The target was a YCII-related domain protein from Actinomycetes.

Target sequence: MKYLLIMHMDPALWESLAAERQQEVFDGHDTFQEVIRESGEMVVTKALDFPVNTVTVKVRNGAVETAQGPYVPHESFLCGYYVVDVPSKERAVELAALIPDAKLTAVEVREVIHEAGAVV

Starting nanobody, numbered sequentially along the chain: QVQLVESGGGLVQVGGSLRLSCVVSGSIFAIRNVGWYRQAPGKRREMVADISPFGGTKYAGSVKGRFTISRDNAKKTSYLQMNNVKPEDTGVYYCRLASRSSYWGQGTQVTVSS

Predicted starting complex, target first:
């Protein structure tokens, strides 16, 4: 089963951390990636750009409309994710708890219930 | 392969200014802290300045008010502006990209002369 482990960032919280704490977060992500690579559970990870660089697109009456910024503004934002292939939701939750962001903000665990892609 | 290349070092007079650059290969630059460190001969490498992906900065007490760290994510470059330099600022300056194993550049020499 595949799950998204969804990380959110709060810039004010991040900047409030001492440099040692920020380094622990980076170290924890490197350690986490080693764990899921070694277990064979890692599918992919992505980091996303900042909300200020987001373009929201709508189509109304056949016309494309664009706006700067996210569709739902918030103090925290989706900053990245892992896709893991695991035997159960309980395992996905265990992995999410190892991600450093779980101690600062939170990690959402959401099942991939459908996927499609280009043939490789 | 992440590579860091420092430049802009050289000879500078006491009280002068110098700007160092660190160009980073790889998209990981945008999501990591960048640090500047310095090492005088026979001494430990010491942190000088650090900048987060969000632009938050931290400085060693010995350089506060004289040095300014910045970053340009589009150019994957960090800058260290050194103003009012002192003889104690002499050393090899390294940039660092935050990671468990850390990525370091090869360093650039700064020599402060009277």
């Amino acid at each position: 089963m595949k799950y998204l482990l969804i990380m959110h960032m709060d810039p004010a919280l991040w900047e409030s951390l001492a440099a040692e704490r920020q380094q622990e977060v980076f170290d924890g992500h490197d350690t986490f990636q080693e764990v899921i690579r070694e277990s064979g559970e890692m599918v992919v990870t992505k980091a996303l750009d900042f909300p200020v660089n987001t373009v929201t697109v709508k189509v109304r009456n056949g016309a494309v409309e664009t706006a700067q910024g996210p569709y739902v503004p918030h103090e925290s934002f989706l900053c990245g994710y892992y896709v893991v292939d695991v035997p159960s939701k309980e395992r996905a939750v265990e992995l999410a708890a190892l991600i450093p962001d779980a101690k600062l903000t939170a990690v959402e665990v959401r099942e991939v219930i459908h996927e499609a892609g280009a043939v490789v | 392969q992440v590579q860091l290349v420092e430049s802009g070092g050289g000879l500078v007079q006491v009280g002068g200014s110098l700007r160092l650059s660190c160009v980073v290969s790889g998209s990981i630059f945008a999501i990591r802290n960048v640090g500047w460190y310095r090492q005088a001969p026979g001494k430990r490498r010491e942190m000088v300045a650090d900048i987060s992906p969000f632009g938050g900065t931290k400085y060693a007490g010995s350089v506060k008010g004289r040095f300014t760290i910045s970053r340009d994510n589009a150019k994957k470059t960090s800058y260290l502006q050194m103003n009012n330099v002192k003889p104690e600022d002499t050393g090899v300056y390294y940039c660092r990209l935050a990671s468990r194993s850390s990525y370091w550049g090869q360093g650039t020499q700064v020599t402060v002369s009277s």

All structures and effects on binding described here were computed, not measured.

When Ile31→Leu/Gly56→Ala was introduced, the predicted verdict for binding was severe impairment. In the parent sequence, Ile31 in CDR1 rested against Ala47 on a target strand, and the backbone of Gly56 in CDR2 hydrogen-bonded to the target's Glu15. The mutant could not be placed reliably on the target, and the loss could not be assigned to either change alone.

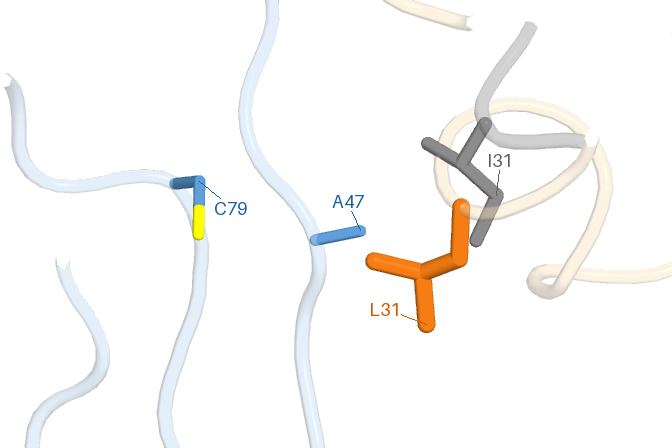
Ile31→Leu near Ala47 and Cys79, with the old side chain gray, the new one orange and target residues blue. In every panel, a dashed line is a polar contact in that particular model; the description keeps to bonds found in a majority of the models.

Due to Ile31→Met/Gly56→Val, the modelled interaction was undermined. A longer, flexible side chain replaced the isoleucine facing the target's Ala47, and a branched one replaced the glycine beside its Glu15. No dependable complex emerged, and the two effects again could not be separated.

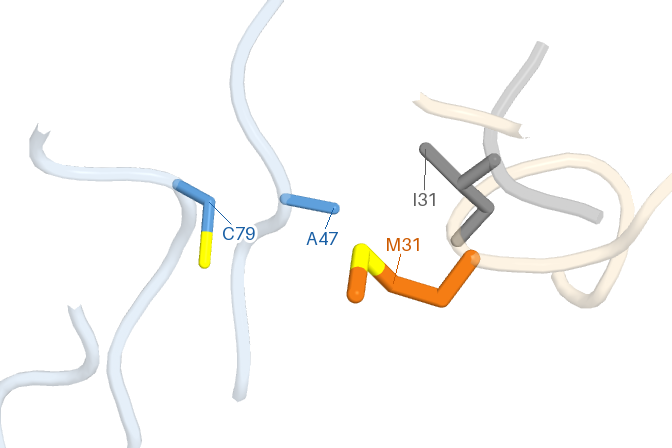
Ile31→Met beside the target's Ala47 and Cys79.

Predicted affinity after Phe54→Met stood below that of the parent sequence. The CDR2 phenylalanine had nestled among the target's Met9, Pro11, Trp14, Phe50 and Phe77, whereas the mutant had no clear binding position. Methionine is also hydrophobic, so this patch probably favored the broad, rigid face of an aromatic ring.

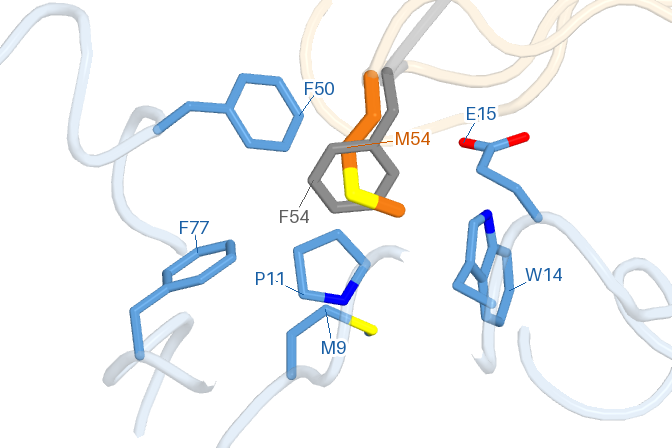
Phe54→Met among the target's Met9, Pro11, Trp14, Glu15, Phe50 and Phe77.

The short version for Ser52→Lys: much worse predicted binding. Ser52 in CDR2 had hydrogen-bonded to the target's Glu15. Lysine can in principle pair with glutamate, but the mutant's placement was uncertain, suggesting that a long side chain did not fit where the short hydroxyl had.

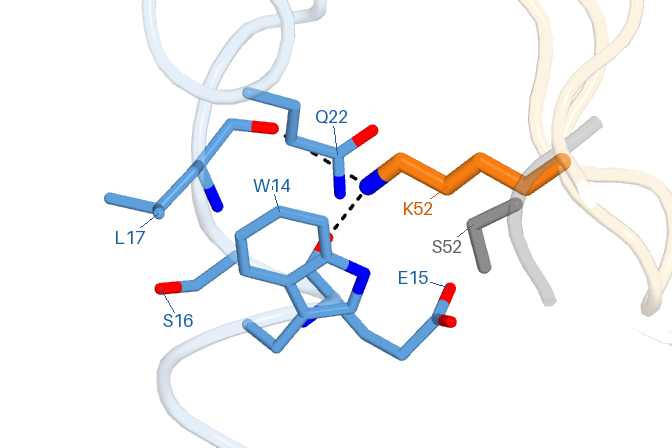
Ser52→Lys near the target's Trp14, Glu15, Leu17 and Gln22.

With Gly56→Val on its own, the computed verdict was severe impairment. The glycine's backbone hydrogen bond to the target's Glu15 gave way to a complex too uncertain to interpret. Glycine allows close approach and backbone angles that valine resists, and either could have mattered. This change was harmful without any help from position 31, and the smaller loss with Ile31→Met alongside it was unexplained.

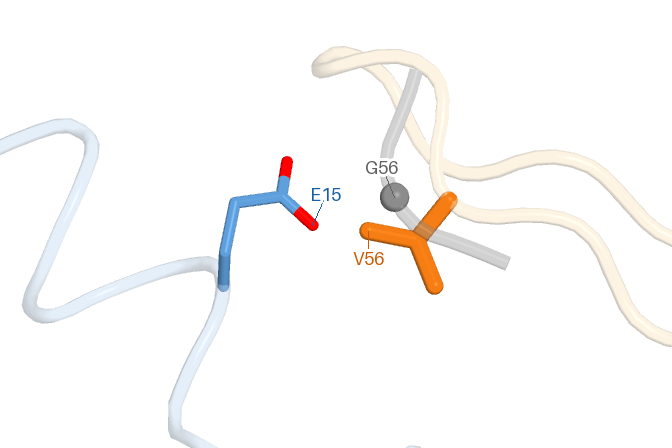
Gly56→Val beside the target's Glu15.

After Arg96→Gly/Ser99→Gly, the predicted interaction was essentially undisturbed. In CDR3, position 96 lost its hydrogen bond to the target's Gln23. Position 99 lost its side-chain bond to the target's Asp30 but kept its backbone bond to Gln23, and the link from the binder's Gly56 to Glu15 also disappeared. The two side chains apparently contributed little overall in this arrangement. The parent sequence was retained.

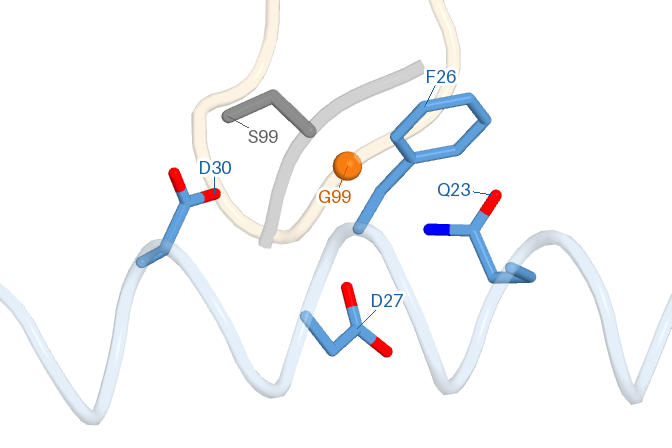
Ser99→Gly near the target's Gln23, Phe26, Asp27 and Asp30.

Expected affinity after Ile31→Ala fell below that of the parent sequence. Isoleucine had reached the target's Ala47, while the alanine mutant lacked a trustworthy fit. A methyl group was probably too small to fill that space. Unlike the earlier paired changes, this one showed that position 31 mattered in its own right.

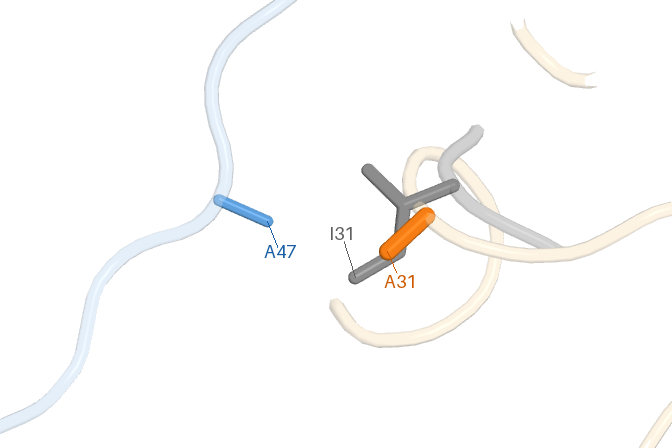
Ile31→Ala opposite the target's Ala47.

In short, Pro53→Tyr meant worse predicted binding. The CDR2 proline had only grazed the target's Trp14 and Phe50, and the tyrosine mutant settled into no convincing position. The large ring may have crowded the site, or the loop may have needed proline's rigidity to present its own Phe54.

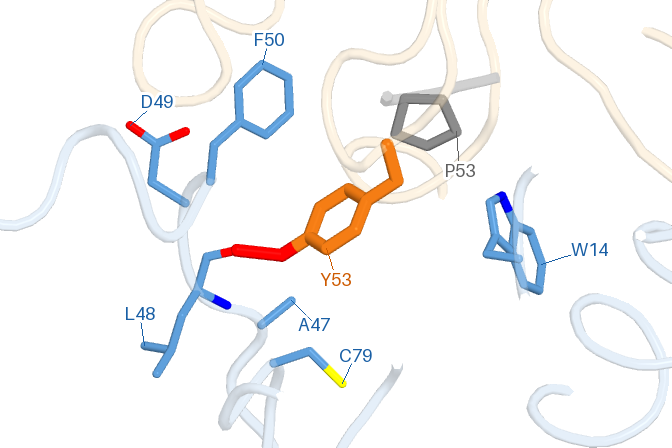
Pro53→Tyr near the target's Trp14, Ala47, Asp49 and Phe50.

When Asp50→Asn was introduced, the modelled verdict was no real change. This CDR2 aspartate had made only marginal contact with the target's Gln22, and asparagine made no consistent contact. Removing the charge while keeping the shape seemed to matter little here, and the change was not kept.

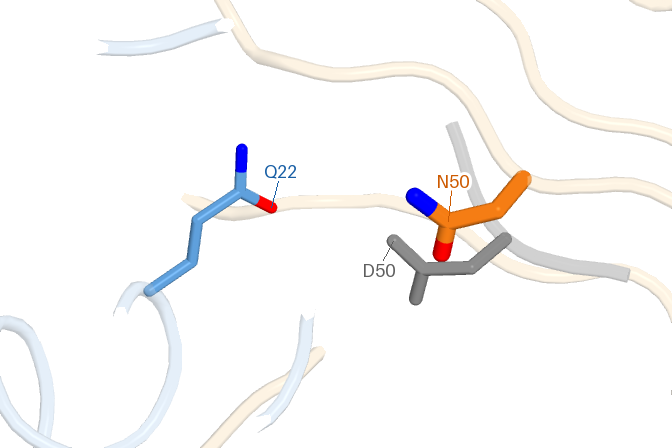
Asp50→Asn near the target's Gln22.

Due to Ser52→Arg, the predicted interaction was badly undermined. In place of the serine's hydrogen bond to the target's Glu15, there was no well-defined complex. As with lysine, a complementary charge apparently could not make up for the extra bulk.

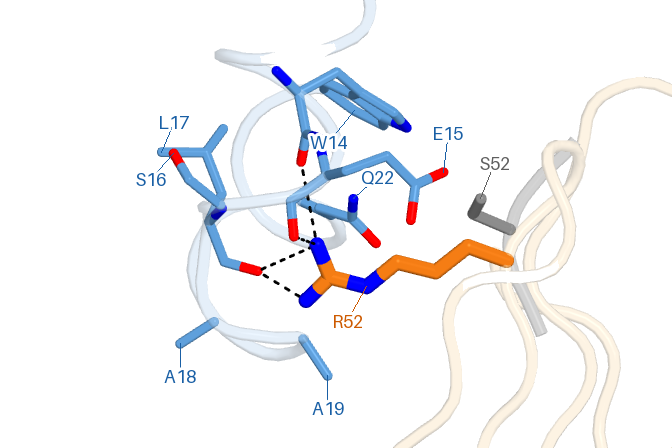
Ser52→Arg near the target's Trp14, Glu15, Leu17, Ala19 and Gln22.

Computed affinity after Ser52→Ile stood far below that of the parent sequence. Isoleucine could not reproduce the side-chain hydrogen bond to the target's Glu15, and this mutant also lacked a reliable placement. With both charged and hydrophobic replacements faring poorly, serine's small size and hydroxyl looked like the useful properties.

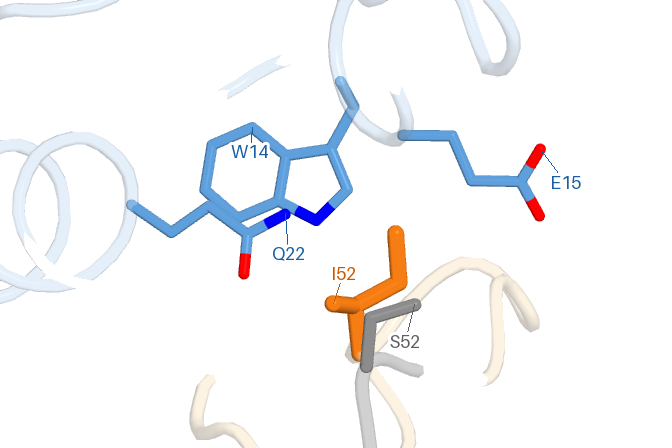
Ser52→Ile near the target's Trp14, Glu15 and Gln22.

The short version for Ser99→Leu: likely better binding, by prediction. The serine's hydrogen bonds to the target's Gln23 and Asp30 were lost, and leucine merely brushed Phe26 and Asp30. The binder's neighboring Arg100 traded a salt bridge with the target's Glu34 for a hydrogen bond to Gln33. These contacts did not readily explain the gain, although a repositioning of CDR3 may have contributed. This mutant became the parent sequence.

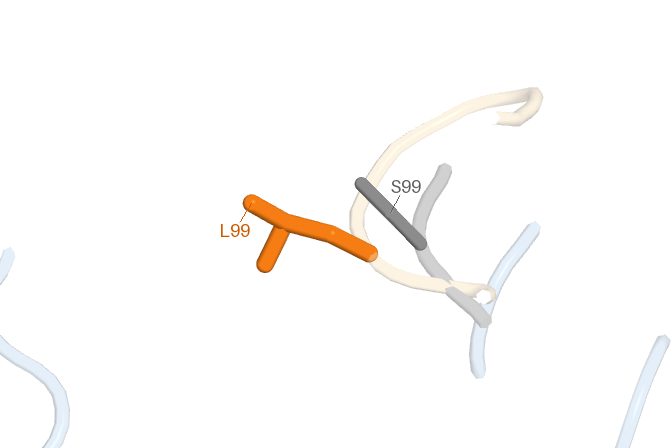
Ser99→Leu with the old binder overlaid on the new pose and no target residue near enough to draw.

With Ser101→Lys added, the predicted verdict was severe impairment. This CDR3 serine had lain just within reach of the target's Asp30. Although that acidic residue offered lysine a possible partner, no credible complex resulted, and the old contact was too slight to explain the loss.

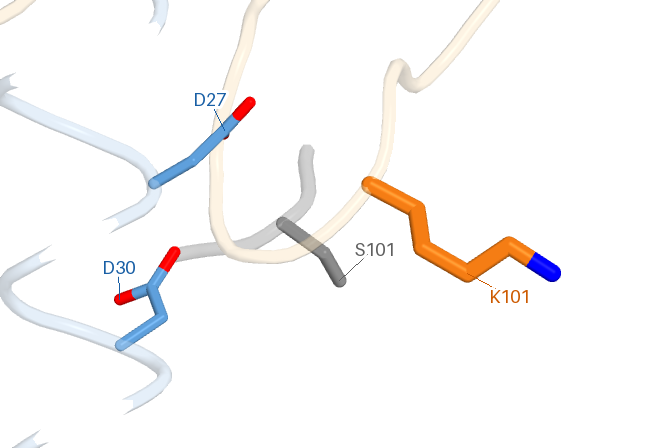
Ser101→Lys near the target's Asp27 and Asp30.

Due to Ala30→Phe, the modelled interaction was greatly weakened. The CDR1 alanine had lightly touched the target's Phe50, but enlarging it left the binder's position unresolved. There may have been no room for a ring at this edge of the interface.

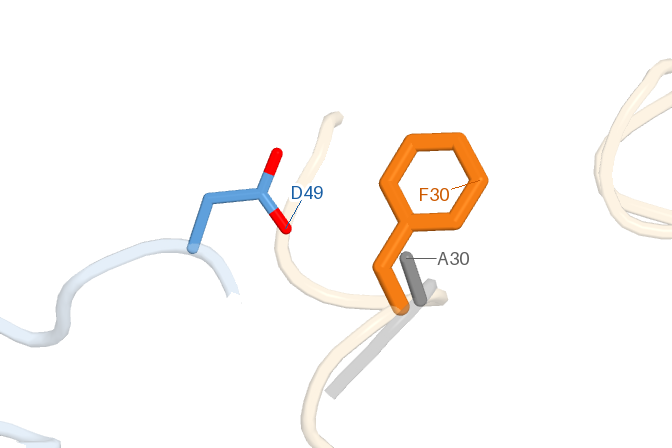
Ala30→Phe near the target's Asp49, with the mutant overlaid on the earlier design's pose.

Predicted affinity after Arg100→Leu stood far above that of the parent sequence. Arginine had lain against Asp30 and hydrogen-bonded to Gln33 on the target's helix. Leucine instead contacted Met7, Ala47 and Tyr82 on the target's strands, a largely nonpolar site that plausibly suited an uncharged side chain better.

The rest of the interface shifted too. The binder's Ile31 regained its contact with the target's Ala47, and framework Tyr37 packed against and hydrogen-bonded to the target's Gln23. Meanwhile, the binder's Arg32, Asn33 and Arg96 gave up their respective contacts with the target's Phe26, Gln22 and Gln23. The gain may therefore have reflected a reseating of the binder as well as the new side chain. Leu100 was carried forward together with Leu99.

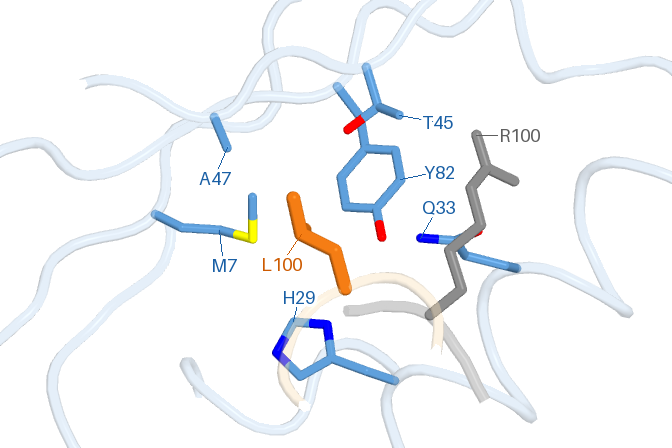
Arg100→Leu near the target's Met7, Gln33, Ala47 and Tyr82, with the old binder overlaid on the new pose.

In brief, Arg96→Tyr gave much worse predicted binding. In this parent sequence, Arg96 lay against the target's Phe26 and formed salt bridges with Asp27 and Asp30. Tyrosine kept no stable contact. The binder's Tyr37 and Met47 also let go of the target's Gln23, although its Asn33 recovered a hydrogen bond to Gln22. Glycine had been tolerated at position 96 in an earlier double mutant, so the arginine probably became important once it was paired with the aspartates. Tyrosine's bulk may have added to the cost.

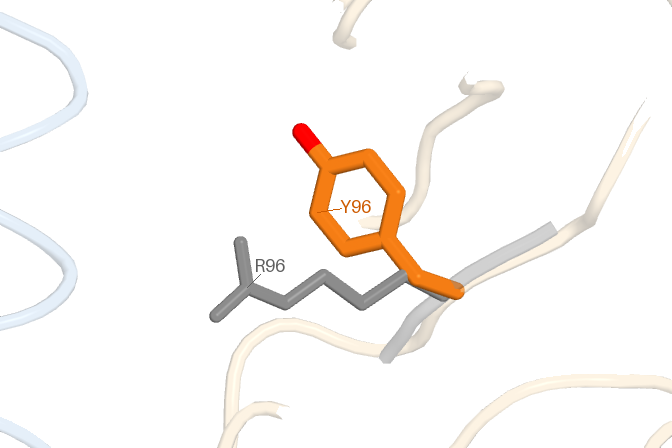
Arg96→Tyr with the old binder overlaid on the new pose and no target residue near enough to draw.

When Ala98→Met was introduced, the computed verdict was impairment. The CDR3 alanine had sat against the target's Phe26, and methionine extended this contact to Gln22 and Gln23. However, the binder's Tyr37 and Met47 lost their packing against Gln23, and its Ile31 moved from the target's Ala47 to Asp49. The larger side chain seemed to win local contact by disturbing the fit elsewhere.

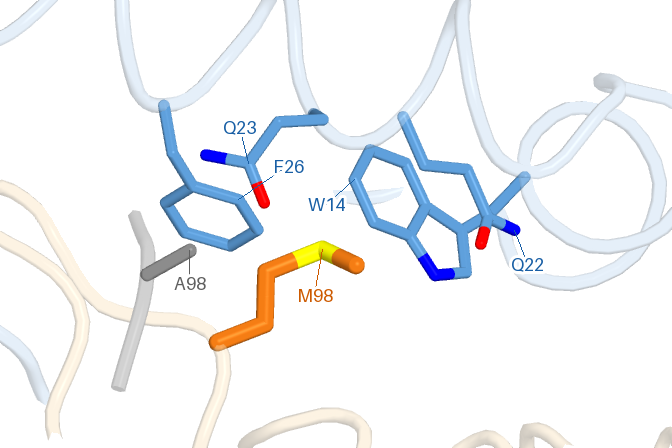
Ala98→Met near the target's Trp14, Gln22, Gln23 and Phe26.

Due to Leu100→Gln, the predicted interaction was reinforced. Glutamine kept the packing against the target's Met7 and Ala47, though not against Tyr82, and its side chain hydrogen-bonded to Thr45 and the backbone of Lys46. Its own backbone bonded to the target's Gln33 and Tyr82. The site evidently offered polar partners as well as nonpolar surface, and a neutral amide could use both. This mutant became the parent sequence.

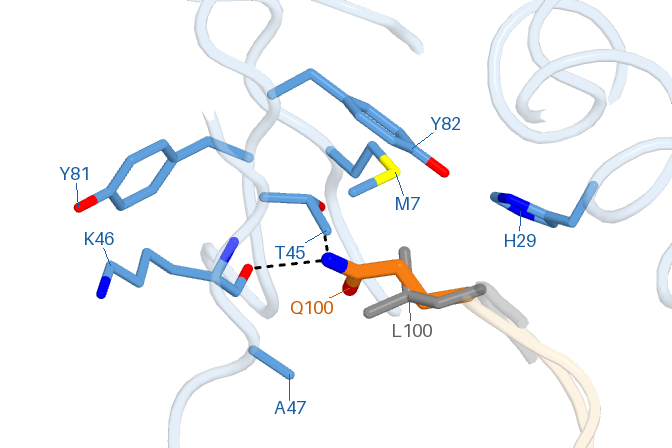
Leu100→Gln near the target's Met7, His29, Thr45, Lys46, Ala47 and Tyr82.

Expected affinity after Arg32→Gly/Ser101→Leu stood above that of the parent sequence. Arg32 in CDR1 had by then only skimmed the target's Ala47, and glycine made no lasting contact. Leu101 exchanged the serine's hydrogen bond to the target's Gln33 for a light touch on Gln33 and Thr45. Elsewhere, the binder's Ile31 gained contact with the target's Asp49, and its Asn33 and Arg96 bonded again to Gln22 and Gln23, respectively. The binder's Met47 lost its packing on the target's Gln23, Lys58 its bond to the Glu15 backbone, and Gln100 its backbone bond to Tyr82. The benefit may have come from this overall adjustment, and neither change could be credited alone. Both were kept.

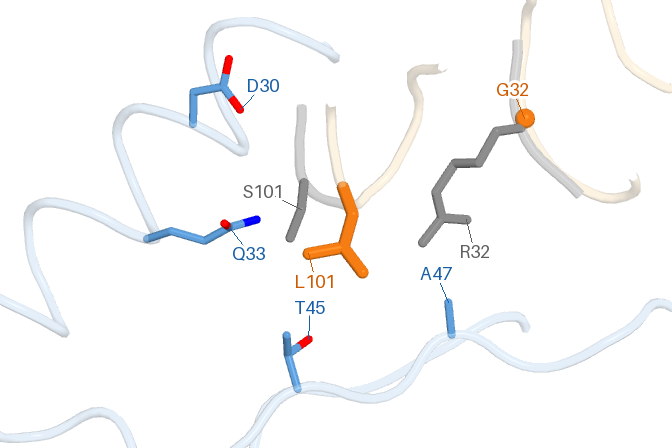
Ser101→Leu and Arg32→Gly near the target's Asp30, Gln33, Thr45 and Ala47.

That mutant was the best design overall and differed from the start by Arg32→Gly/Ser99→Leu/Arg100→Gln/Ser101→Leu. Its interface was modelled with confidence, and its predicted binding was far better than that of the starting nanobody.

Final sequence: QVQLVESGGGLVQVGGSLRLSCVVSGSIFAIGNVGWYRQAPGKRREMVADISPFGGTKYAGSVKGRFTISRDNAKKTSYLQMNNVKPEDTGVYYCRLALQLSYWGQGTQVTVSS

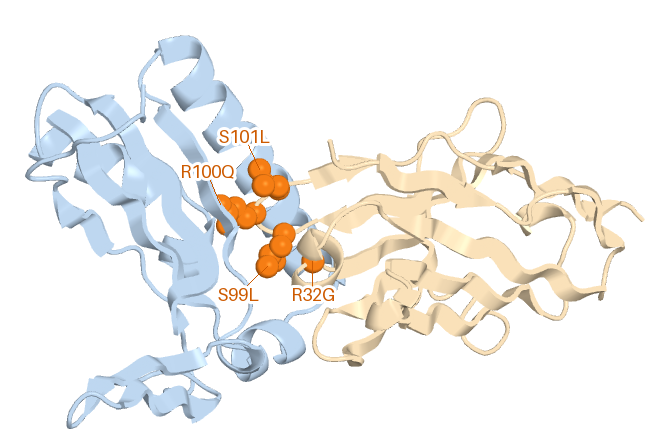
The whole final complex, with the target pale blue, the binder pale orange and the side chains that differ from the start as orange spheres.

Overall, the predictions favored a binder that covered the target's hydrophobic patch around Met9, Pro11, Trp14 and Phe50. Aromatic Phe54 did much of this, supported by Pro53 against the target's Phe50, Ile31 across Ala47, Asp49 and Phe50, and Leu99, which in the final model rested on Met9 and Trp14. Beside the target's Glu15, the preference was for a small hydroxyl at binder position 52 and glycine at 56, while the binder's Lys58 bonded to the backbone of the target's Leu17.

Along the target's helix, the favored design had a positive charge at position 96 to meet Asp27 and Asp30, and a small alanine at 98 against Phe26. The binder's Asn33 supplied hydrogen bonds to the target's Trp14 and Gln22, and its Tyr37 to Gln23. At position 100, the predictions preferred an uncharged side chain reaching the target's Met7 and Ala47, best of all a glutamine that also bonded to Thr45 and the Lys46 backbone.

The predictions argued against added bulk at binder positions 30, 52, 53, 56 and 98, against shrinking Ile31, and against losing the ring of Phe54 or the salt bridges of Arg96. They also disfavored placing lysine or arginine at 52, or lysine at 101, merely because an acidic target residue lay nearby.